Target, an Aip3p/Bud6 N-terminal domain-containing protein from Agaricales: MYASYSTPAPSSRTSTSSTNTNNSSGYNGSQKSLAPGDVPTLVHNLLSSTKQLQEILRQWSLNQATESQVSDVYVQVGTEFNAIIGAFAYHQIDLSDIHSIPQELRTVLENCLAQEPSSEVFQSFAPEMKKIFYKLLKGLQSRQAAWRAVVNREAPSDSR

Starting antibody Fv: VH: EVKLEESGGGLVQAGGSMKLSCVASGFEFSKYYMNWVRQSPEKGLEWVAEIKNKNRKYATHYAESVKGRFSISRDDSRSTVYLQMNNLRAEDTGIYYCTRTHVVQRFVLEYWGQGTSVTVSS VL: DIVLTQSPASLAVSPGQRATISCRPSESVSSKRIYYVNWFQQKPGQPPKLLIYANNYRFSGVPARFTGSGSGTDFSLNIHPMEEDDIAMYFCQQYFGNTYTFGGGTKLEIK

The predicted pose of the binder on its target:
Amino acid sequence: MYASYSTPAPSSRTSTSSTNTNNSSGYNGSQKSLAPGDVPTLVHNLLSSTKQLQEILRQWSLNQATESQVSDVYVQVGTEFNAIIGAFAYHQIDLSDIHSIPQELRTVLENCLAQEPSSEVFQSFAPEMKKIFYKLLKGLQSRQAAWRAVVNREAPSDSR
Amino acid sequence: EVKLEESGGGLVQAGGSMKLSCVASGFEFSKYYMNWVRQSPEKGLEWVAEIKNKNRKYATHYAESVKGRFSISRDDSRSTVYLQMNNLRAEDTGIYYCTRTHVVQRFVLEYWGQGTSVTVSS
Amino acid sequence: DIVLTQSPASLAVSPGQRATISCRPSESVSSKRIYYVNWFQQKPGQPPKLLIYANNYRFSGVPARFTGSGSGTDFSLNIHPMEEDDIAMYFCQQYFGNTYTFGGGTKLEIK
Repeated sequence: MYASYSTPAPSSRTSTSSTNTNNSSGYNGSQKSLAPGDVPTLVHNLLSSTKQLQEILRQWSLNQATESQVSDVYVQVGTEFNAIIGAFAYHQIDLSDIHSIPQELRTVLENCLAQEPSSEVFQSFAPEMKKIFYKLLKGLQSRQAAWRAVVNREAPSDSR
Repeated sequence: EVKLEESGGGLVQAGGSMKLSCVASGFEFSKYYMNWVRQSPEKGLEWVAEIKNKNRKYATHYAESVKGRFSISRDDSRSTVYLQMNNLRAEDTGIYYCTRTHVVQRFVLEYWGQGTSVTVSS
Repeated sequence: DIVLTQSPASLAVSPGQRATISCRPSESVSSKRIYYVNWFQQKPGQPPKLLIYANNYRFSGVPARFTGSGSGTDFSLNIHPMEEDDIAMYFCQQYFGNTYTFGGGTKLEIK
């Protein structure tokens, strides 16, 4: 069901660096130092982290991982999700239909981790979690055309 | 709607003991971890102790400055968390807050009570 | 222990302008894209209130004018536009080292 989201092949597009420069519009903070990271890399990291979250929760259900380890992976997912929201907003691509995903995941994990660890508990919550990951994947996929338009506008023109 | 109300503070002599209570309402208390954090002008905000929920067998964790002297406990039937403080010292003086943390975000001190004042005289 | 150095100790900002508060941990509090920094607001006579967790995650009910950023040993809280209701002490907090430590605070005032 859940499929890995592959990073698109490298393009001729000059990467928008996440270097700490103060001269780019759209940066926040006192230093205003960060351009958004490379969107394909951010998407890859987020989708990889959702797989890690599912796996660490499964390990928890078998007493092979702690709830602290589950918590750390959830925070990683949330942080990477916020980076994606910021990166797409920098490129004027709206993701408001999936803004609820971190809270939806939090609710599922809260209810799951309140139970005693068992394979039965994991199996009872796994469908809800996969539904949320599918929503994330579809939301990102629905923006691929808008992202390709951004890449084309920012790529050097080939006048030959 | 989430409400935490500390009590039990006051004046106590150095070397003495005191027990703080925090009554919770507006949420399912037994699902959450509870913490004590203190604040003084000299040391600012300082985390003191955590107690986990029943699923985690009420496991506790303490700041080094209070280990062996303080004990955190809870009574889920009364929606109350306690802090037993023994062998008190001047540096324990401050306002003591209880806070809750979510099991998924164990490091996030979400809501805080109004605090109860503890003064340790020499 | 990880010491958090906040700067400035005091800051005066005109309404509508940007307030920026710095938090510098004594060692990195970032690992594998996890940022172990939270921000709190404390108004006079009140307990601290959570604003931001995990560096840039706004807590429920926190206005969008509050933003967090940074990594490693260099974090900041931005308030833009500054409003009179934002007069308070602001504290950063880390949880990377299996303990919670707090910065010394920054007092934010109207200029």

The site was a helical surface of the target, where Tyr74, Val75, Leu109 and Leu113 lay among the charged Glu67, Asp72, Glu80, Arg106 and Glu110. Antibody residues are prefixed H: for the heavy chain and L: for the light, and unprefixed residues belong to the target. Numbering is sequential along each chain. Every structure and outcome here was computed rather than measured. Each design was made from, and compared with, the best one so far, called the reference.

Design 1 changed H:tyrosine 32 to leucine in CDR-H1 and was predicted to be deleterious. H:Tyr32 had only grazed target Glu110, yet with leucine the antibody could not be placed reliably. So light a contact did not explain the loss, although the ring may have supported its own loop.

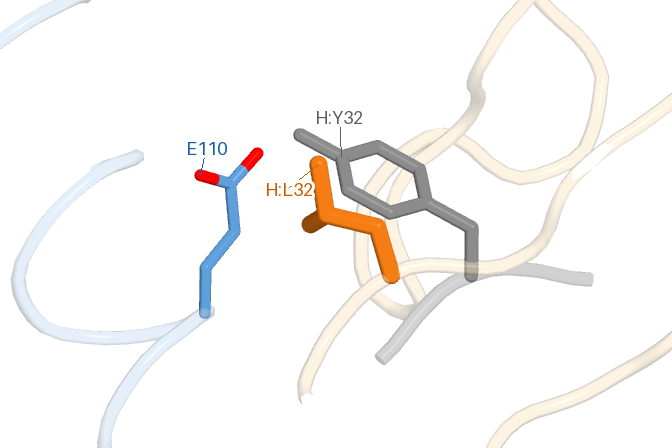
H:tyrosine 32 to leucine beside target Glu110, with the old side chain gray, the new one orange and the target's residues blue. Each close-up shows one of several predicted models, with close polar atoms joined by dashes; the description keeps to bonds found in a majority of the models.

Design 2 combined H:arginine 56 to valine in CDR-H2 with H:glutamate 110 to tryptophan in CDR-H3, and it underperformed badly in silico. H:Arg56 had formed a salt bridge with target Glu67, and H:Glu110 with target Arg106. Neither uncharged replacement could do so, and no dependable pose emerged. Lost charge pairing was a likely cause, but the effects of the mutations could not be separated.

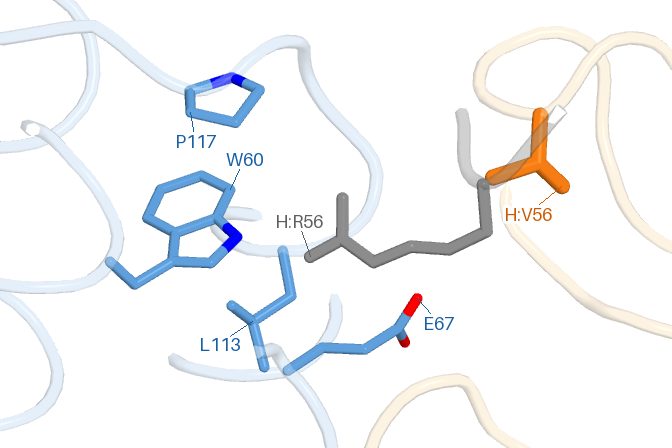
H:arginine 56 to valine, with target Trp60, Glu67, Leu113 and Pro117.

Design 3 paired H:tyrosine 32 to valine with H:phenylalanine 107 to asparagine in CDR-H3. By the model, it was less likely to bind. H:Tyr32 had been marginal to the interface and H:Phe107 had made no consistent contact, but the binding geometry became uncertain. As in design 1, an aliphatic residue had replaced the tyrosine, though here losing either ring could have mattered.

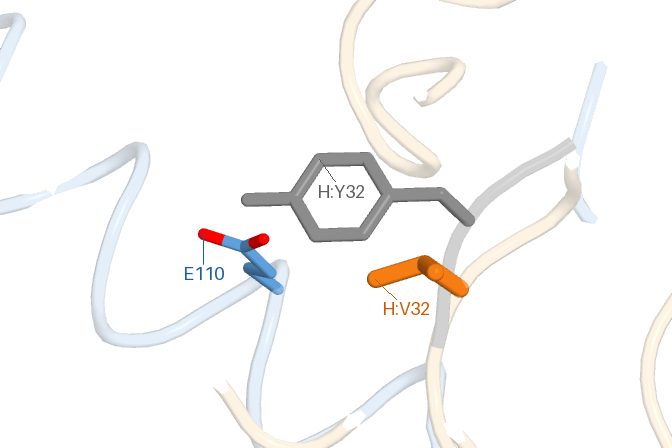
H:tyrosine 32 to valine, near target Glu110.

In design 4, L:arginine 33 to threonine in CDR-L1 was predicted to be damaging. The arginine had rested against target Asn45 and Glu80, forming a salt bridge with the latter. Short, neutral threonine offered neither that reach nor that charge, which may be why the model settled on no clear complex.

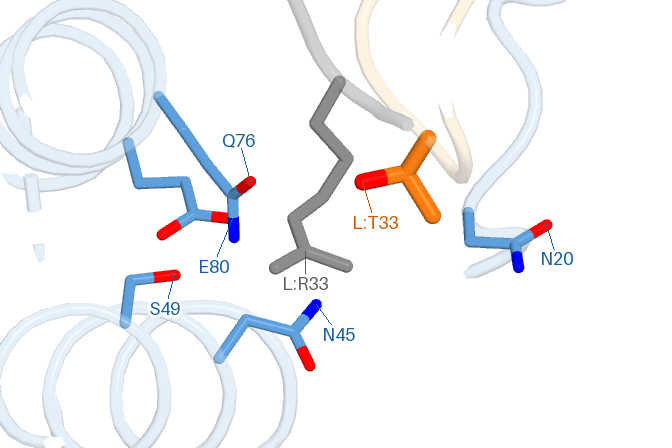
L:arginine 33 to threonine, with target Asn45, Ser49, Gln76 and Glu80.

Design 5 changed H:tyrosine 33 to lysine in CDR-H1, and the modelled interaction got weaker. H:Tyr33 had hydrogen-bonded to target Glu67. Lysine could in principle have paired with that acid, but no trustworthy pose was found, suggesting that a flexible positive side chain was no substitute for the ring. The starting antibody remained the reference.

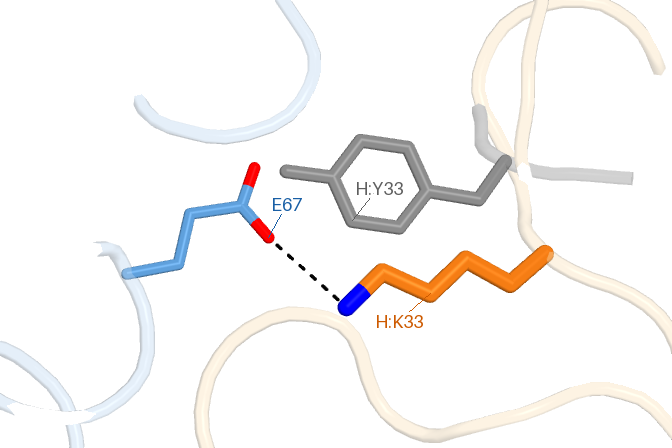
H:tyrosine 33 to lysine, beside target Glu67.

Design 6, H:valine 104 to leucine in CDR-H3, outperformed the reference in silico. Valine had packed against target Tyr74, Leu109 and Glu110. Leucine kept the backbone hydrogen bond to Ser71 and lay against Ser71, Tyr74, Arg106, Leu109 and Leu113, so its extra carbon probably filled this partly hydrophobic patch better. The pose shifted, and H:Tyr32 gained a hydrogen bond to target Arg106. The bonds from H:Tyr33 to Glu67 and from H:Asn55 to the Gln115 backbone were lost, as was the packing of L:Arg33 against Glu80. This design became the reference.

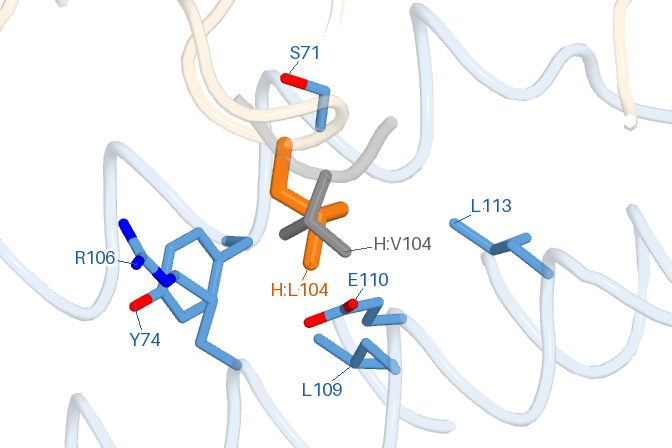
H:valine 104 to leucine, among target Ser71, Tyr74, Arg106, Leu109, Glu110 and Leu113.

Design 7 changed H:valine 103 to proline in CDR-H3 and was predicted to be neutral. Valine had brushed target Glu67, Ser71 and Glu110, whereas proline brushed only Ser71. The antibody moved and H:Lys31 lost its salt bridge to target Glu110, without an evident net cost. The mutation was not kept.

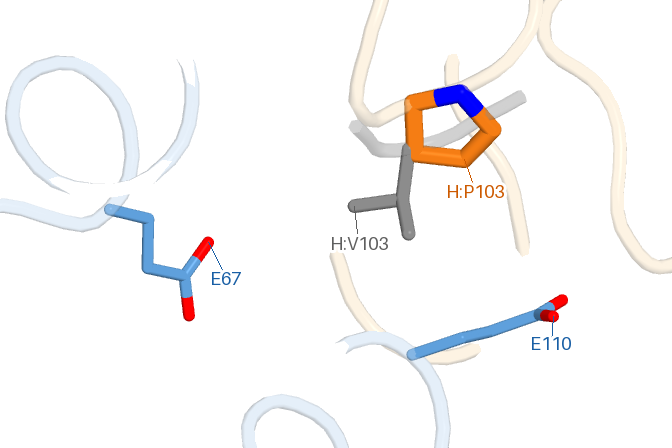
H:valine 103 to proline, with target Glu67 and Glu110.

Design 8 joined H:glutamine 105 to tryptophan in CDR-H3 with L:arginine 33 to leucine, and the modelled interaction got much weaker. H:Gln105 had leaned on target Tyr74 and hydrogen-bonded to target Arg106, while L:Arg33 had held its salt bridge to Glu80. The variant had no reliable placement. Removing the arginine echoed design 4, but the bulky tryptophan may also have contributed.

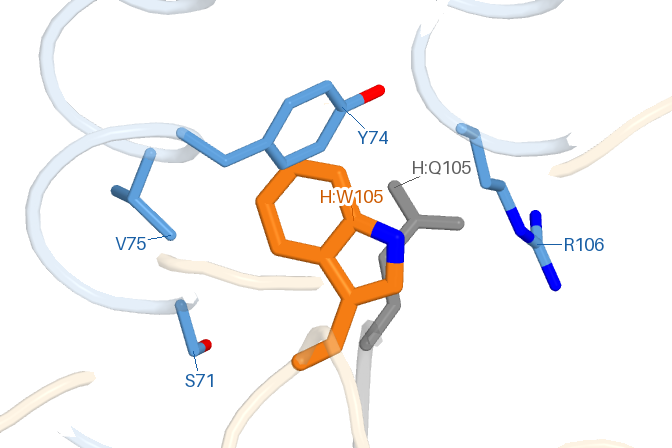
H:glutamine 105 to tryptophan, with target Ser71, Tyr74, Val75 and Arg106.

In design 9, L:tyrosine 57 to leucine in CDR-L2 was predicted to be advantageous. Tyrosine had packed against target Asn82 and hydrogen-bonded to it. Leucine gave up that bond but packed against both Thr79 and Asn82, while H:Tyr32 lost its bond to target Arg106. A compact nonpolar fit near the threonine seemed to matter more here than the hydrogen bond. The mutation was carried forward.

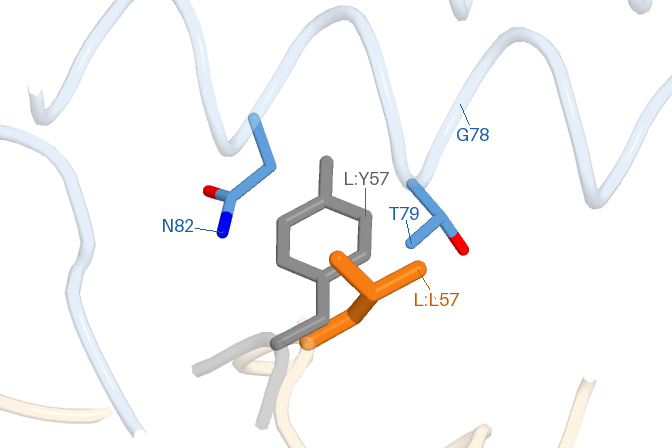
L:tyrosine 57 to leucine, with target Gly78, Thr79 and Asn82.

Design 10 introduced H:glutamate 28 to aspartate in CDR-H1 and H:asparagine 55 to alanine in CDR-H2. It was more likely to bind, by the model, and both mutations entered the reference. Neither acid at H:28 contacted the target steadily. H:Ala55 retained the packing against target Ala114 but lacked the asparagine's hydrogen bond to the Leu113 backbone. H:Arg56 bonded to that backbone instead, and H:Tyr32 regained its bond to target Arg106. The smaller alanine may have made room for its neighbour, though neither mutation was tested alone.

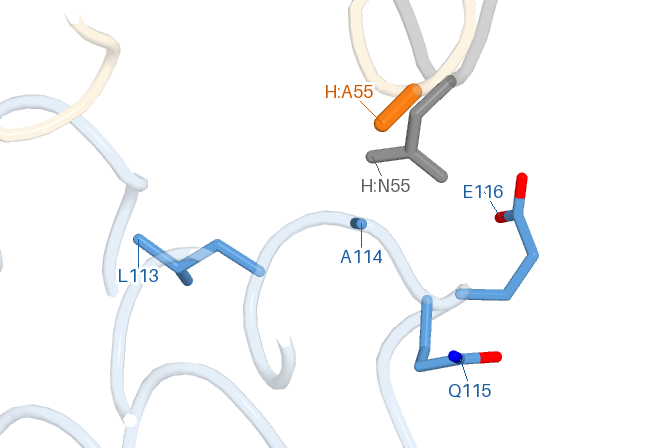
H:asparagine 55 to alanine, with target Leu113, Ala114, Gln115 and Glu116.

Design 11, L:asparagine 56 to serine in CDR-L2, was predicted to be beneficial and became the reference. Asparagine had only skimmed target Asn82, and serine skimmed Thr79 and Asn82, which hardly explained the gain. Elsewhere, H:Leu104 added packing against target Glu110, and the backbones of H:Gln105 and H:Arg106 formed hydrogen bonds to Ser71. H:Tyr32 again lost its bond to target Arg106, and L:Tyr36 its packing against Val75. The smaller residue perhaps let CDR-H3 seat more closely.

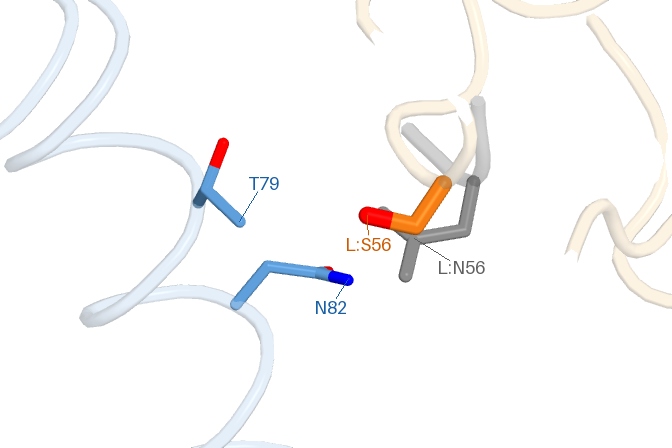
L:asparagine 56 to serine, near target Thr79 and Asn82.

Design 12 repeated H:valine 103 to proline, which this time underperformed in silico. Light contacts with target Glu67, Ser71, Glu110 and Leu113 dwindled to Ser71 alone. As the pose moved, H:Arg106 lost its backbone bond and packing with Ser71, and L:Tyr36 its packing against Asp72. Proline had been tolerated in design 7, so its constrained backbone may have become costly only once the loop had these newer contacts to lose. Valine stayed.

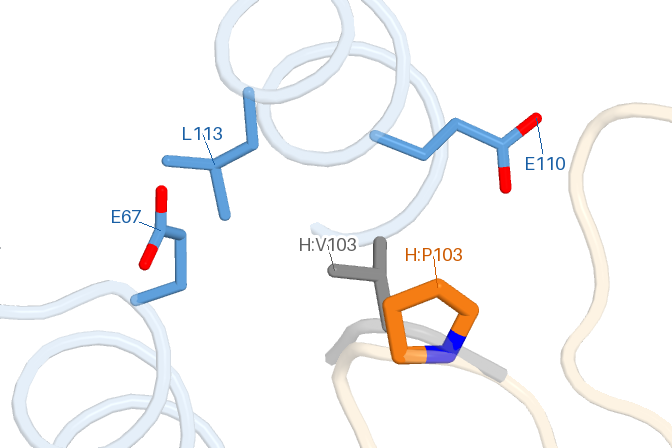
H:valine 103 to proline, with target Glu67, Glu110 and Leu113.

Design 13 combined L:tyrosine 36 to isoleucine in CDR-L1 with L:serine 56 to threonine, and was predicted to be severely damaging. L:Tyr36 had packed against target Asp72 and hydrogen-bonded to it, whereas isoleucine made no lasting contact. L:Thr56 grazed Thr79 but no longer Asn82. In the altered pose, H:Val103 met Glu67 and Leu113, H:Ala55 left Ala114, and H:Lys31 traded its salt bridge and packing with target Glu110 for packing against Ala114. Losing the tyrosine was a plausible cause, although the threonine could not be cleared. Neither was retained.

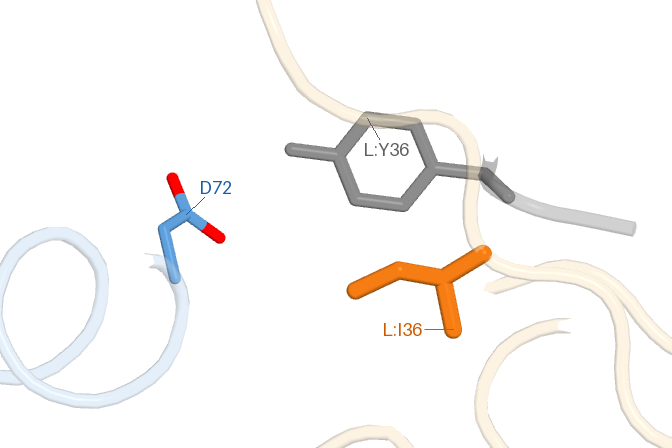
L:tyrosine 36 to isoleucine, beside target Asp72.

Design 14 changed L:isoleucine 34 to leucine in CDR-L1, and the modelled interaction weakened. Isoleucine had sat against target Asp72 and Val75, but leucine found no stable contact. The antibody shifted, bringing L:Tyr36 onto Val75, while H:Leu104 lost its packing against target Glu110 and H:Gln105 and H:Arg106 lost their backbone bonds to Ser71. Because the side chains are isomers, branching apparently mattered. The reference was unchanged.

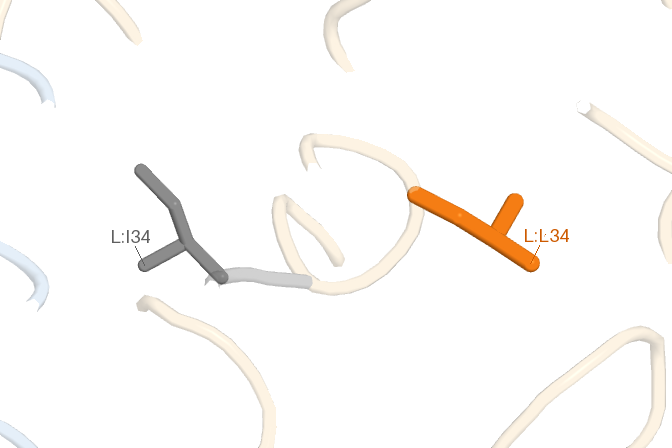
L:isoleucine 34 to leucine, with the old binder laid onto the new pose and no target residue close enough to be drawn.

Design 11 was the best overall, greatly outperforming the start in silico with a confidently predicted interface. It carried H:glutamate 28 to aspartate, H:asparagine 55 to alanine, H:valine 104 to leucine, L:asparagine 56 to serine and L:tyrosine 57 to leucine.

Its sequence: VH: EVKLEESGGGLVQAGGSMKLSCVASGFDFSKYYMNWVRQSPEKGLEWVAEIKNKARKYATHYAESVKGRFSISRDDSRSTVYLQMNNLRAEDTGIYYCTRTHVLQRFVLEYWGQGTSVTVSS VL: DIVLTQSPASLAVSPGQRATISCRPSESVSSKRIYYVNWFQQKPGQPPKLLIYANSLRFSGVPARFTGSGSGTDFSLNIHPMEEDDIAMYFCQQYFGNTYTFGGGTKLEIK

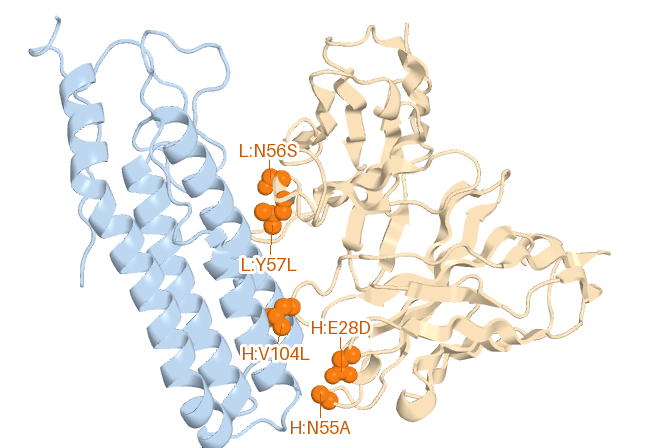
The whole final complex, with the target pale blue, the binder pale orange and the side chains that differ from the start as orange spheres.

Against this target, the predictions favored an interface centred on CDR-H3, with leucine at H:104 against Val70, Tyr74, Leu109 and Leu113, and the backbone of H:104 to H:106 hydrogen-bonded to Ser71. Complementary charges surrounded that centre: H:Lys31 with target Glu110, H:Arg56 with Glu67, H:Arg106 with Asp72, L:Arg33 with Glu80, and H:Glu110 with target Arg106. Of these, only L:Arg33 was mutated alone. On the light chain, the model preferred isoleucine at L:34, a small serine at L:56 and leucine at L:57. Support for a hydrogen-bonding tyrosine at L:36, glutamine at H:105 and alanine at H:55 came only from paired mutations. The predictions argued against neutralising the salt bridges, stiffening H:103 with proline in the refined interface, and replacing the tyrosines at H:32 and H:33, however modest their direct contacts looked.